Mutating a nanobody against a YdcH family protein

The target is a YdcH family protein from Brevundimonas sp., possibly a single domain of it: NHRNVIPHGRHPGAQSTGPLDKEAQAMTIEARIRELGNRHRNLDTAIQKETTHPATDPLYLKSLKLRKLRLKEQIAGLERQSG

The starting binder is this nanobody, numbered sequentially along its chain: QVQLQESGGGSVQAGGSLKLSCAASGRTLSTYDVGWFRQAPGQDREFVATIDTDGGTHYADSVKGRFTISRDNAKNTGYLQMNSLKPEDTAVYYCAAIDVNPSDPGEGYIYWGQGTQVTVSS

This is the structural model for those sequences.
């Protein structure tokens, strides 16, 4: 049954080892890269909006830009691990 | 909304260490990035360090290797461990809770603590 990992043990959270664990880990990394990419795009939009606001706190804007940089670094790191 | 209170500041000789704490109340800190900033007399407030909600960190070049930011979401508290302190580190240190996922331009905020003085003597 490819839809579910079928546990054979007595522990409900037990996970199989081998090919299914590698495939699940690869999908987890890919999903994480996709989520980080979404956050990066949303943050870029937020930075654009804040740049046009007359009352923007410059340290808030800097904080958003630092988080954007952090997201890029996280994505690059995960891409190196998956590659 | 979220209220922040810094503690752990004080006077220390150059080369010494201090650990700052930032206790949050009113809201959980877990959804905010935590930042530390500092302001020396006659200077603008400047970035020191951030830690994101996933534990990732970023540091100003002037403090890399000497300062360590951390967070404990169960205690609703952020920390800044400061080692190898220099007179140039003398400043008021501010903790910040940073909402990096604003849903509306007017609703994204950085929330500041009151500040704690750090003085490093030569």
């Amino acid at each position: 049954n490819h839809r579910n990992v079928i546990p054979h043990g007595r522990h409900p959270g037990a996970q199989s080892t081998g090919p299914l664990d590698k495939e699940a880990q690869a999908m987890t990394i890919e999903a994480r890269i996709r989520e980080l990419g979404n956050r990066h795009r949303n943050l870029d939009t937020a930075i654009q909006k804040e740049t046009t606001h007359p009352a923007t706190d410059p340290l808030y804007l800097k904080s958003l830009k630092l988080r954007k940089l952090r997201l890029k670094e996280q994505i690059a790191g995960l891409e190196r691990q998956s590659g | 909304q979220v209220q922040l209170q810094e503690s752990g500041g004080g006077s220390v000789q150059a080369g010494g260490s201090l650990k700052l704490s930032c206790a949050a109340s009113g809201r959980t800190l877990s959804t905010y990035d935590v930042g530390w900033f500092r302001q020396a007399p006659g200077q603008d407030r400047e970035f020191v360090a951030t830690i994101d909600t996933d534990g990732g960190t970023h540091y100003a070049d002037s403090v890399k290797g000497r300062f360590t930011i951390s967070r404990d979401n169960a205690k609703n508290t952020g920390y800044l461990q400061m080692n190898s302190l220099k007179p140039e580190d003398t400043a008021v240190y501010y903790c910040a809770a940073i909402d990096v996922n604003p849903s509306d331009p007017g609703e994204g905020y950085i929330y500041w603590g009151q500040g704690t003085q750090v003085t490093v003597s030569s």

All structures and effects described here are predictions from a structural model, and none has been verified by measurement.

The first candidate is Asp99Gly, in the binder's CDR3 loop, where the aspartate makes a backbone hydrogen bond to the target's Tyr60. The variant is predicted to bind less strongly than the running best, which for now is the starting design. The model cannot place it reliably on the target. Glycine still has a backbone to offer, so the cost may come from a more flexible loop.

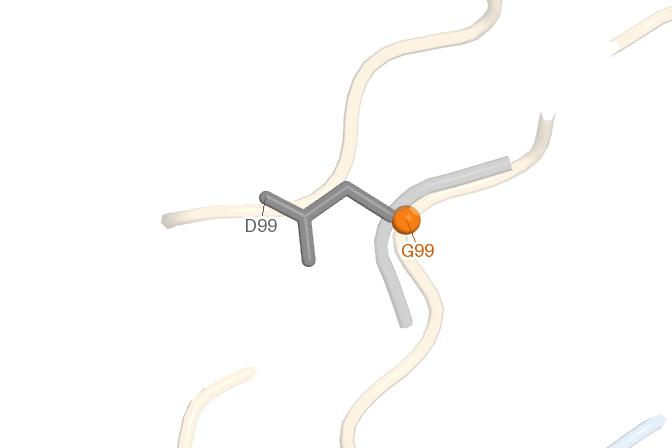
Asp99Gly overlaid on the earlier pose, with the old side chain gray and the new residue orange; target residues, blue in these close-ups, are too distant to appear here. Only one of the repeated predictions is pictured each time, with dashes for its possible hydrogen bonds; the text follows the consensus of the predictions, so the two can differ.

Next comes Tyr109Asp, also in CDR3, replacing a tyrosine that only grazes the target's Tyr60. The predicted effect on binding, judged against the running best, is a large reduction. No dependable binding geometry emerges. Such a slight contact hardly explains the loss, but a negative charge may be unwelcome near the target's Glu50 and Leu64.

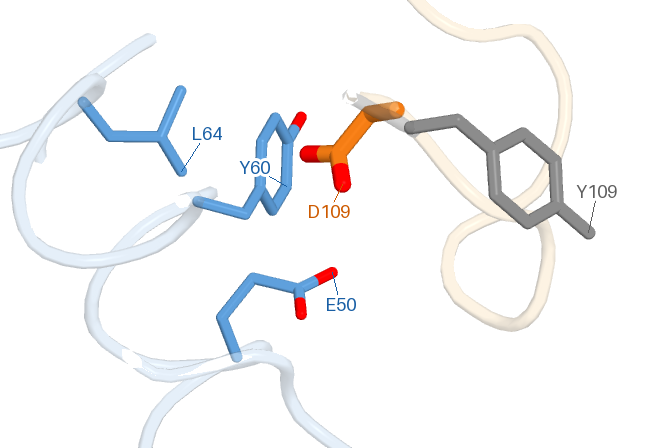
Tyr109Asp overlaid on the earlier pose, with target Glu50, Tyr60 and Leu64.

Gly108Ala changes the neighboring CDR3 residue, which has no lasting contact with the target. For this binder, the mutation is predicted to hinder binding severely, and the variant's placement is uncertain. Contacts offer no explanation. Glycine can adopt backbone angles that other residues find costly, and the loop may need that freedom here.

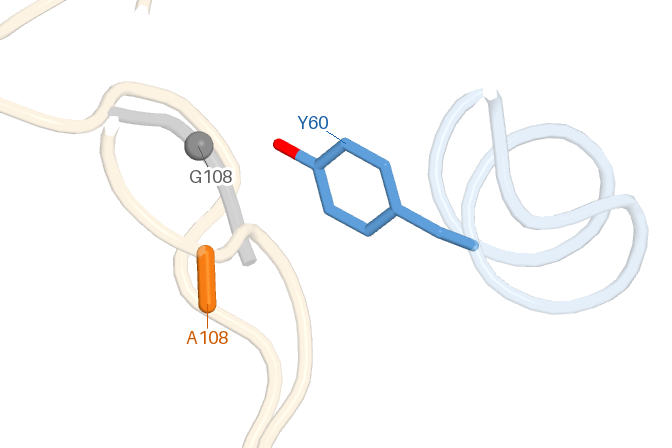
Gly108Ala overlaid on the earlier pose, with target Tyr60.

Ile110Tyr replaces a CDR3 isoleucine that rests against the target's Tyr60. In the model, this variant binds less strongly than the running best and finds no convincing pose. A long aromatic side chain with a polar tip may fit poorly where the compact, branched isoleucine sat.

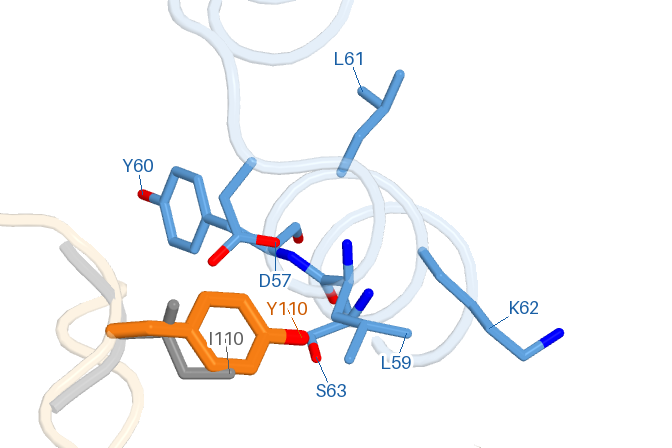
Ile110Tyr overlaid on the earlier pose, with target Asp57 and Leu59 through Ser63.

Gly56Glu moves us to CDR2, where the glycine just brushes the target's Arg70. Its computed effect on binding is a reduction. An acid beside an arginine looks attractive, yet the model settles on no reliable complex. Perhaps the CDR2 turn depends on having glycine here.

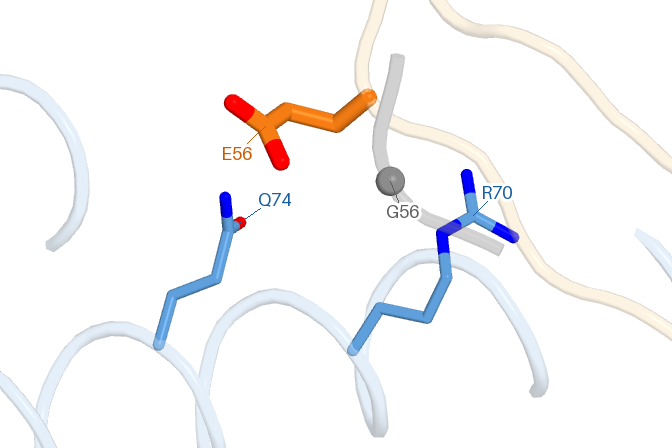
Gly56Glu, with target Arg70 and Gln74.

Val100Ala trims a CDR3 valine that lies against Leu64 and Arg67 on a target helix. The mutation is predicted to help binding, and this candidate becomes the running best. Ala100 keeps the Arg67 contact and gives up Leu64, while other parts of the loop gain: Asn101 meets the target's Arg39, Pro105 meets its Thr45, and Tyr109 forms a backbone hydrogen bond to its Tyr60. The smaller side chain probably lets CDR3 settle more closely as a whole.

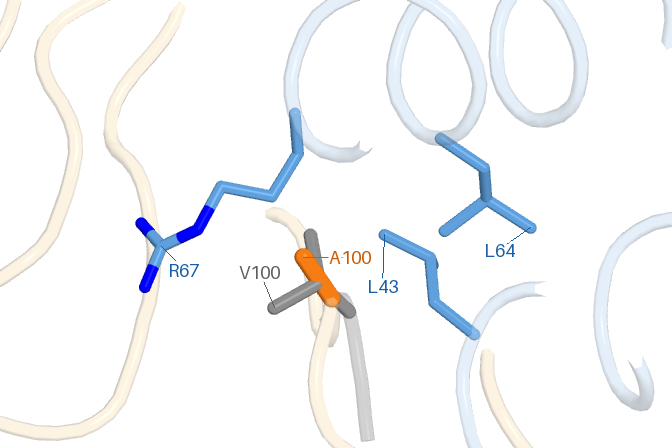
Val100Ala, with target Leu43, Leu64 and Arg67.

The next candidate is Asp54Ile + Tyr109Leu. In the running best, CDR2's Asp54 forms a salt bridge with the target's Arg32 and a hydrogen bond with its Gln74, while Tyr109 has the backbone bond to Tyr60. The variant is expected to bind far less strongly than the running best, and its pose is unresolved. Isoleucine can make neither of the aspartate's polar interactions, which is one plausible cause, but the two mutations cannot be judged separately.

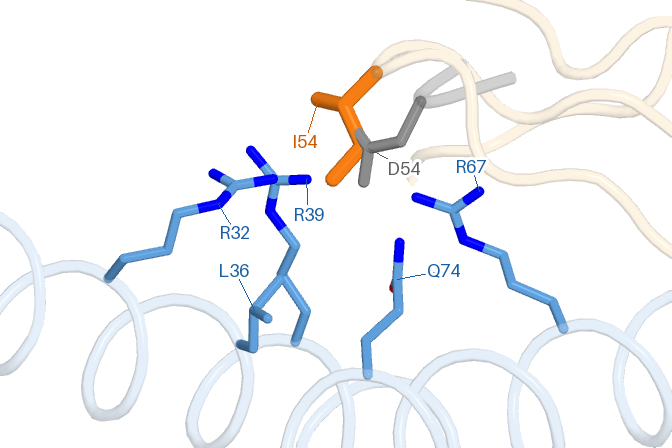
Asp54Ile, one mutation of the pair, with target Arg32, Leu36, Arg39, Arg67 and Gln74.

Gly56Asp + Asp99Phe revisits the glycine at the edge of the target's Arg70 and the aspartate with the backbone bond to its Tyr60. The modelled effect on binding is a large reduction, with no trustworthy pose to inspect. Both positions have already responded poorly to other substitutions, so either or both mutations may disturb the shape of a loop.

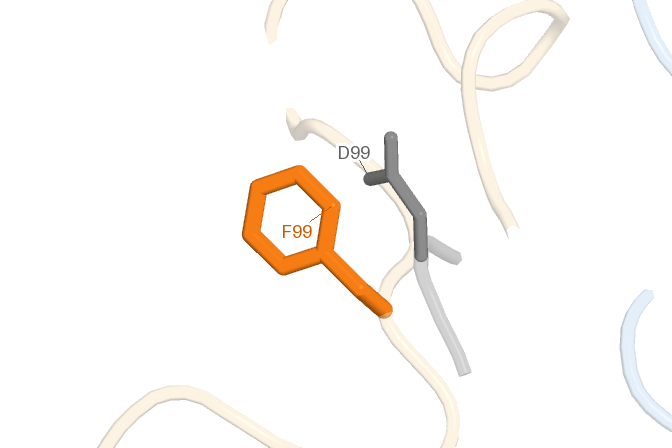
Asp99Phe, one mutation of the pair, with no target residue near enough to draw.

Asp104Arg + Tyr109Ser changes two CDR3 residues: Asp104, which scarcely reaches the target's Lys49, and Tyr109, with its backbone bond to Tyr60. For this binder, the pair is predicted to help binding, and both mutations join Val100Ala in the running best. Arg104 makes no persistent target contact, and Ser109 keeps the backbone bond. The binder's Asp54 loses its hydrogen bond to Gln74, and its Asn101 leaves Arg39. These contacts do not account for the gain, and neither mutation can be credited alone. We do learn that position 109 can manage without a ring, so the earlier results with aspartate and leucine probably reflect more than its removal.

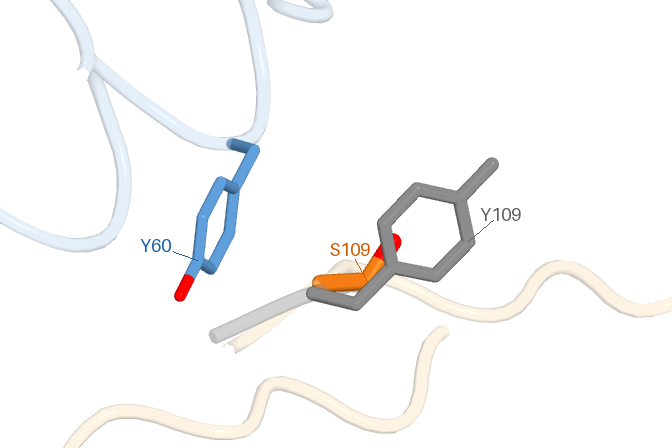
Tyr109Ser, one mutation of the pair, with target Tyr60.

Asp52Phe replaces a CDR2 aspartate that lies against the target's Arg67 and forms salt bridges with both Arg67 and Arg70. The variant is predicted to bind more strongly than the running best and takes its place. Phe52 presses against Leu66, Arg67 and Arg70. Meanwhile the binder's Asp54 trades its salt bridges with Arg32 and Arg39 for one with Arg70, and both touches and hydrogen-bonds to Gln74. Arginine has a hydrocarbon stem and a flat head, both good partners for an aromatic ring. The likely advantage is that the ring covers this surface while neighboring acids, Asp54 and CDR1's Asp33, pair with the charges.

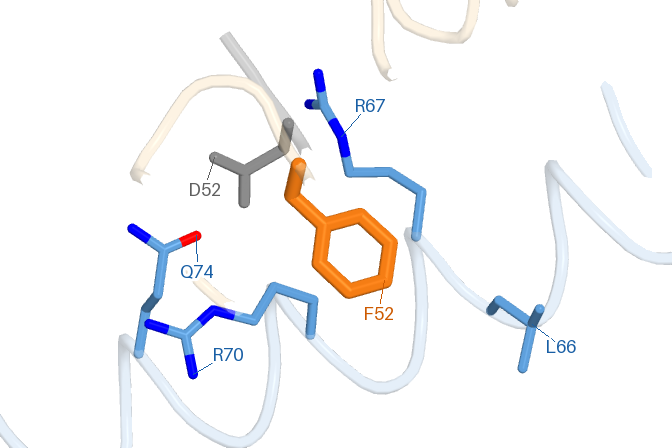
Asp52Phe, with target Leu66, Arg67, Arg70 and Gln74.

Ile110Val shortens by one carbon the CDR3 side chain that now contacts the target's Asp57 and Tyr60. Against the running best, the predicted effect on binding is a large reduction, and the model no longer docks the binder with confidence. Since the larger tyrosine also fared poorly, this site seems to require isoleucine's particular size and shape.

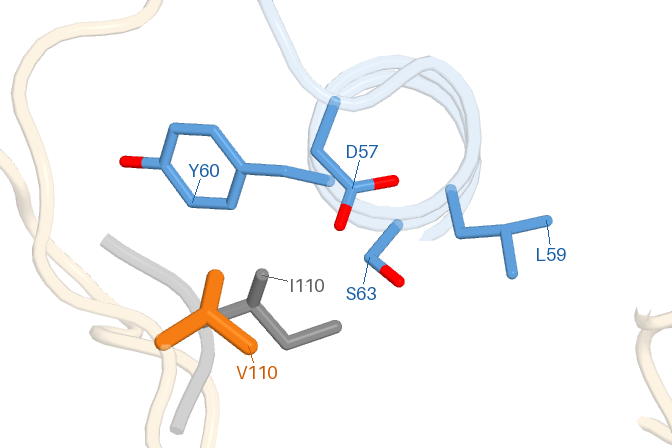
Ile110Val overlaid on the earlier pose, with target Asp57, Leu59, Tyr60 and Ser63.

Thr53Asp + Pro105Phe alters two loops. CDR2's Thr53 hydrogen-bonds to the target's Arg67, and CDR3's Pro105 sits on its Thr45 and Ala46 with a backbone hydrogen bond to Lys49. The pair is computed to hinder binding. Asp53 forms a salt bridge with Arg67, but Phe105 has no stable hold on the target. The binder's Asp54 also stops lying against Gln74, and framework Trp112 loses a hydrogen bond to the target's Asp57. Losing the proline's contacts and rigidity could outweigh the new salt bridge, although neither mutation is examined alone.

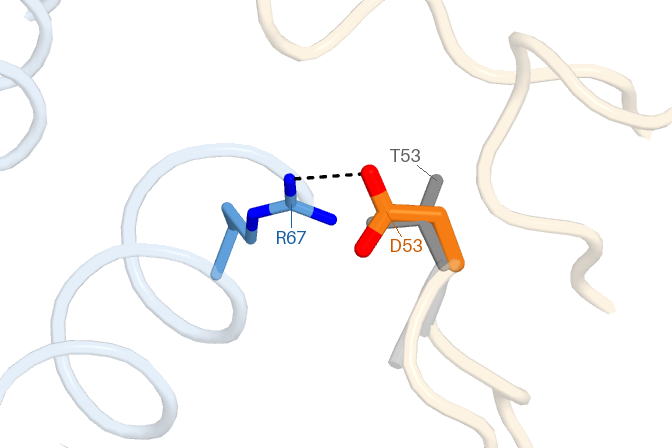
Thr53Asp, one mutation of the pair, with target Arg67.

Gly56Asp now appears by itself, at the CDR2 glycine that lightly touches the target's Arg70. The variant is expected to bind less strongly than the running best. Asp56 lies against Arg70 and forms a salt bridge with it, while the binder's Asp54 loses its close packing with Gln74. As with glutamate, adding a side chain here may strain the turn, and an exposed salt bridge may repay too little.

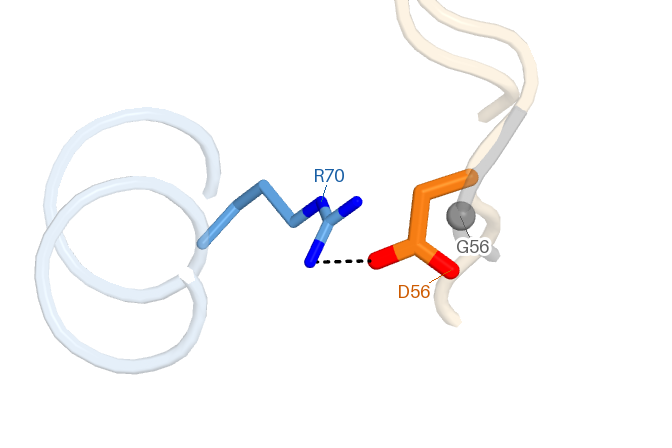
Gly56Asp, with target Arg70.

Asp54Tyr replaces the CDR2 aspartate that pairs with the target's Arg70 and both contacts and hydrogen-bonds to its Gln74. The modelled effect on binding is a large reduction. Tyr54 touches Arg67, Arg70, Leu71 and Gln74 and hydrogen-bonds to the backbone of Arg67 and Leu71, but the salt bridge is gone, as is the bond from the binder's Trp112 to Asp57. A charged partner for arginine seems to matter more here than a broad contact surface, a reading that also fits the pair containing Asp54Ile.

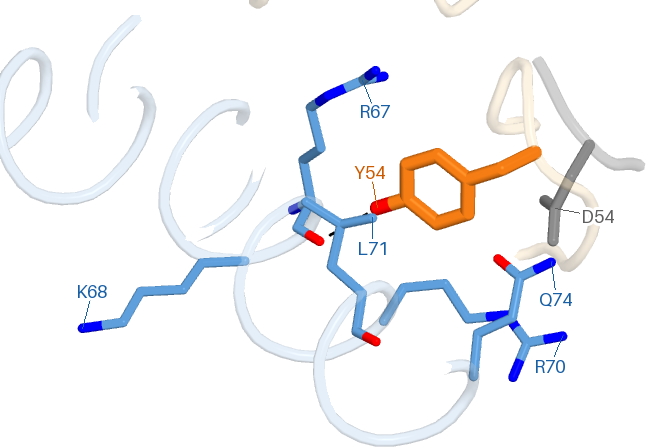
Asp54Tyr, with target Arg67, Lys68, Arg70, Leu71 and Gln74.

Asp33Ser + Asp54Gln changes CDR1's Asp33, which has a salt bridge to the target's Arg67, along with Asp54, the partner of Arg70 and Gln74. For this binder, the pair is predicted to hinder binding severely, leaving no well-defined pose. Serine and glutamine can form hydrogen bonds but carry no charge, so both arginines probably lose their counterions. How much is due to Asp33Ser remains unknown.

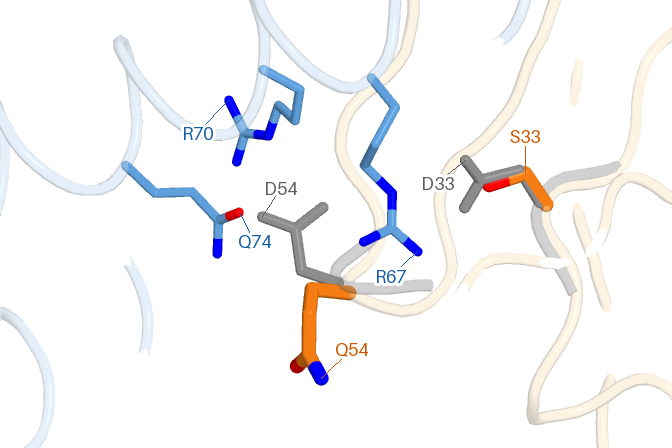
Asp33Ser + Asp54Gln overlaid on the earlier pose, with target Arg67, Arg70 and Gln74.

His58Leu changes a CDR2 histidine that leans on the target's Leu66. In the model, the variant binds less strongly than the running best. Leu58 still touches Leu66, though the binder's Asp54 no longer lies against Gln74. The contacts say little about why; the flat histidine ring may simply position CDR2 better than a more hydrophobic, branched side chain does.

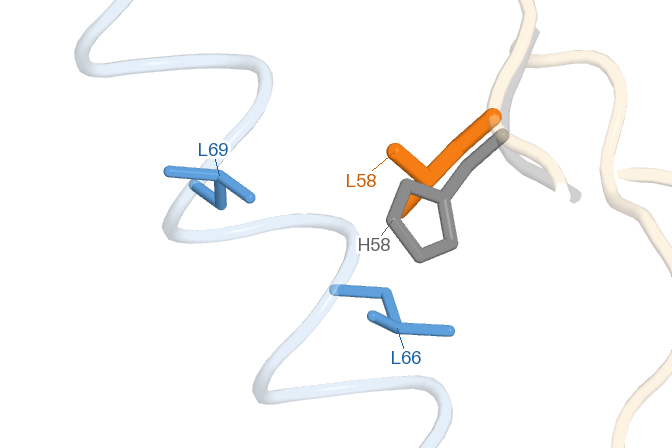
His58Leu, with target Leu66 and Leu69.

Gly56Lys + Ala100Tyr replaces the CDR2 glycine skimming the target's Arg70 and the CDR3 alanine resting on its Arg67. The predicted effect on binding is a large reduction. Lys56 lies against Arg70, Tyr100 against Leu64 and Arg67, and the binder's Ile110 gains Leu59. However, the binder's Ile98 and Ser109 lose their packing and backbone bond, respectively, to Tyr60, and Asp54 loses its packing with Gln74. Bulk at position 100 may push CDR3 out of place, consistent with alanine outperforming valine, but lysine also brings like charges together and could share the blame.

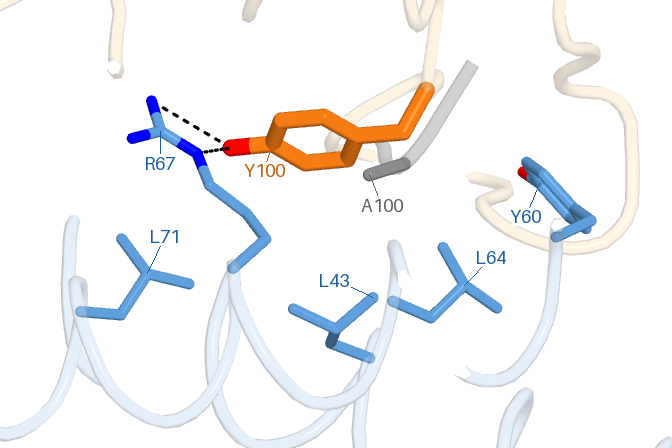
Ala100Tyr, one mutation of the pair, with target Leu43, Tyr60, Leu64, Arg67 and Leu71.

The best design overall carries Asp52Phe + Val100Ala + Asp104Arg + Tyr109Ser. It has a confidently modelled interface and is predicted to bind far more strongly than the starting design.

Its sequence is: QVQLQESGGGSVQAGGSLKLSCAASGRTLSTYDVGWFRQAPGQDREFVATIFTDGGTHYADSVKGRFTISRDNAKNTGYLQMNSLKPEDTAVYYCAAIDANPSRPGEGSIYWGQGTQVTVSS

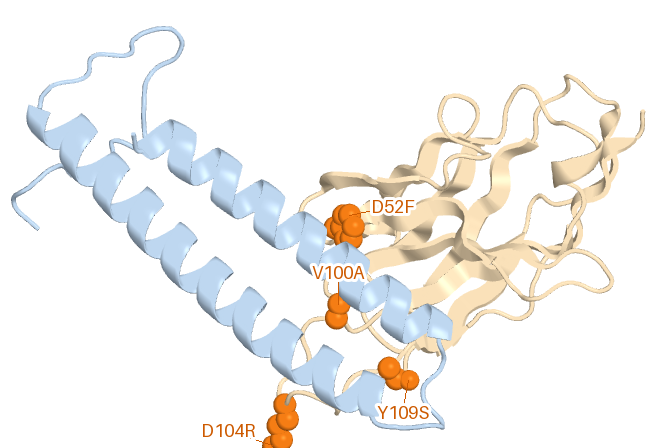
The final complex, with the target pale blue, the binder pale orange and the side chains that differ from the start as orange spheres.

What does this target want from a binder? Along the helical face bearing its Leu66, Arg67, Arg70 and Gln74, the predictions favor an aromatic ring flanked by acids. The binder's Phe52 covers the leucine and both arginines, Asp33 and Thr53 engage Arg67, and Asp54 pairs with Arg70 and Gln74. His58 and framework Phe47 add cover for Leu66.

Around the target's Leu59 and Tyr60, the predictions favor snug nonpolar packing and backbone hydrogen bonds. The binder's framework residues Phe37, Arg45 and Trp112 meet Leu59, although these are never varied. Its Ile98 and Ile110 lie against Tyr60, and Asp99 and Ser109 supply the backbone bonds. A small residue at binder position 100 appears to let Pro105 reach the target's Thr45, Ala46 and Lys49. Arg104 and Ser109 are supported only as a pair.

The predictions argue against removing the charge at binder position 54, resizing Ile110, adding bulk at 100, putting aspartate at 109, or replacing Asp99, His58 or the glycines at 56 and 108. An added salt bridge or a wider contact is favored only in some places, apparently those where the loops can keep their fit.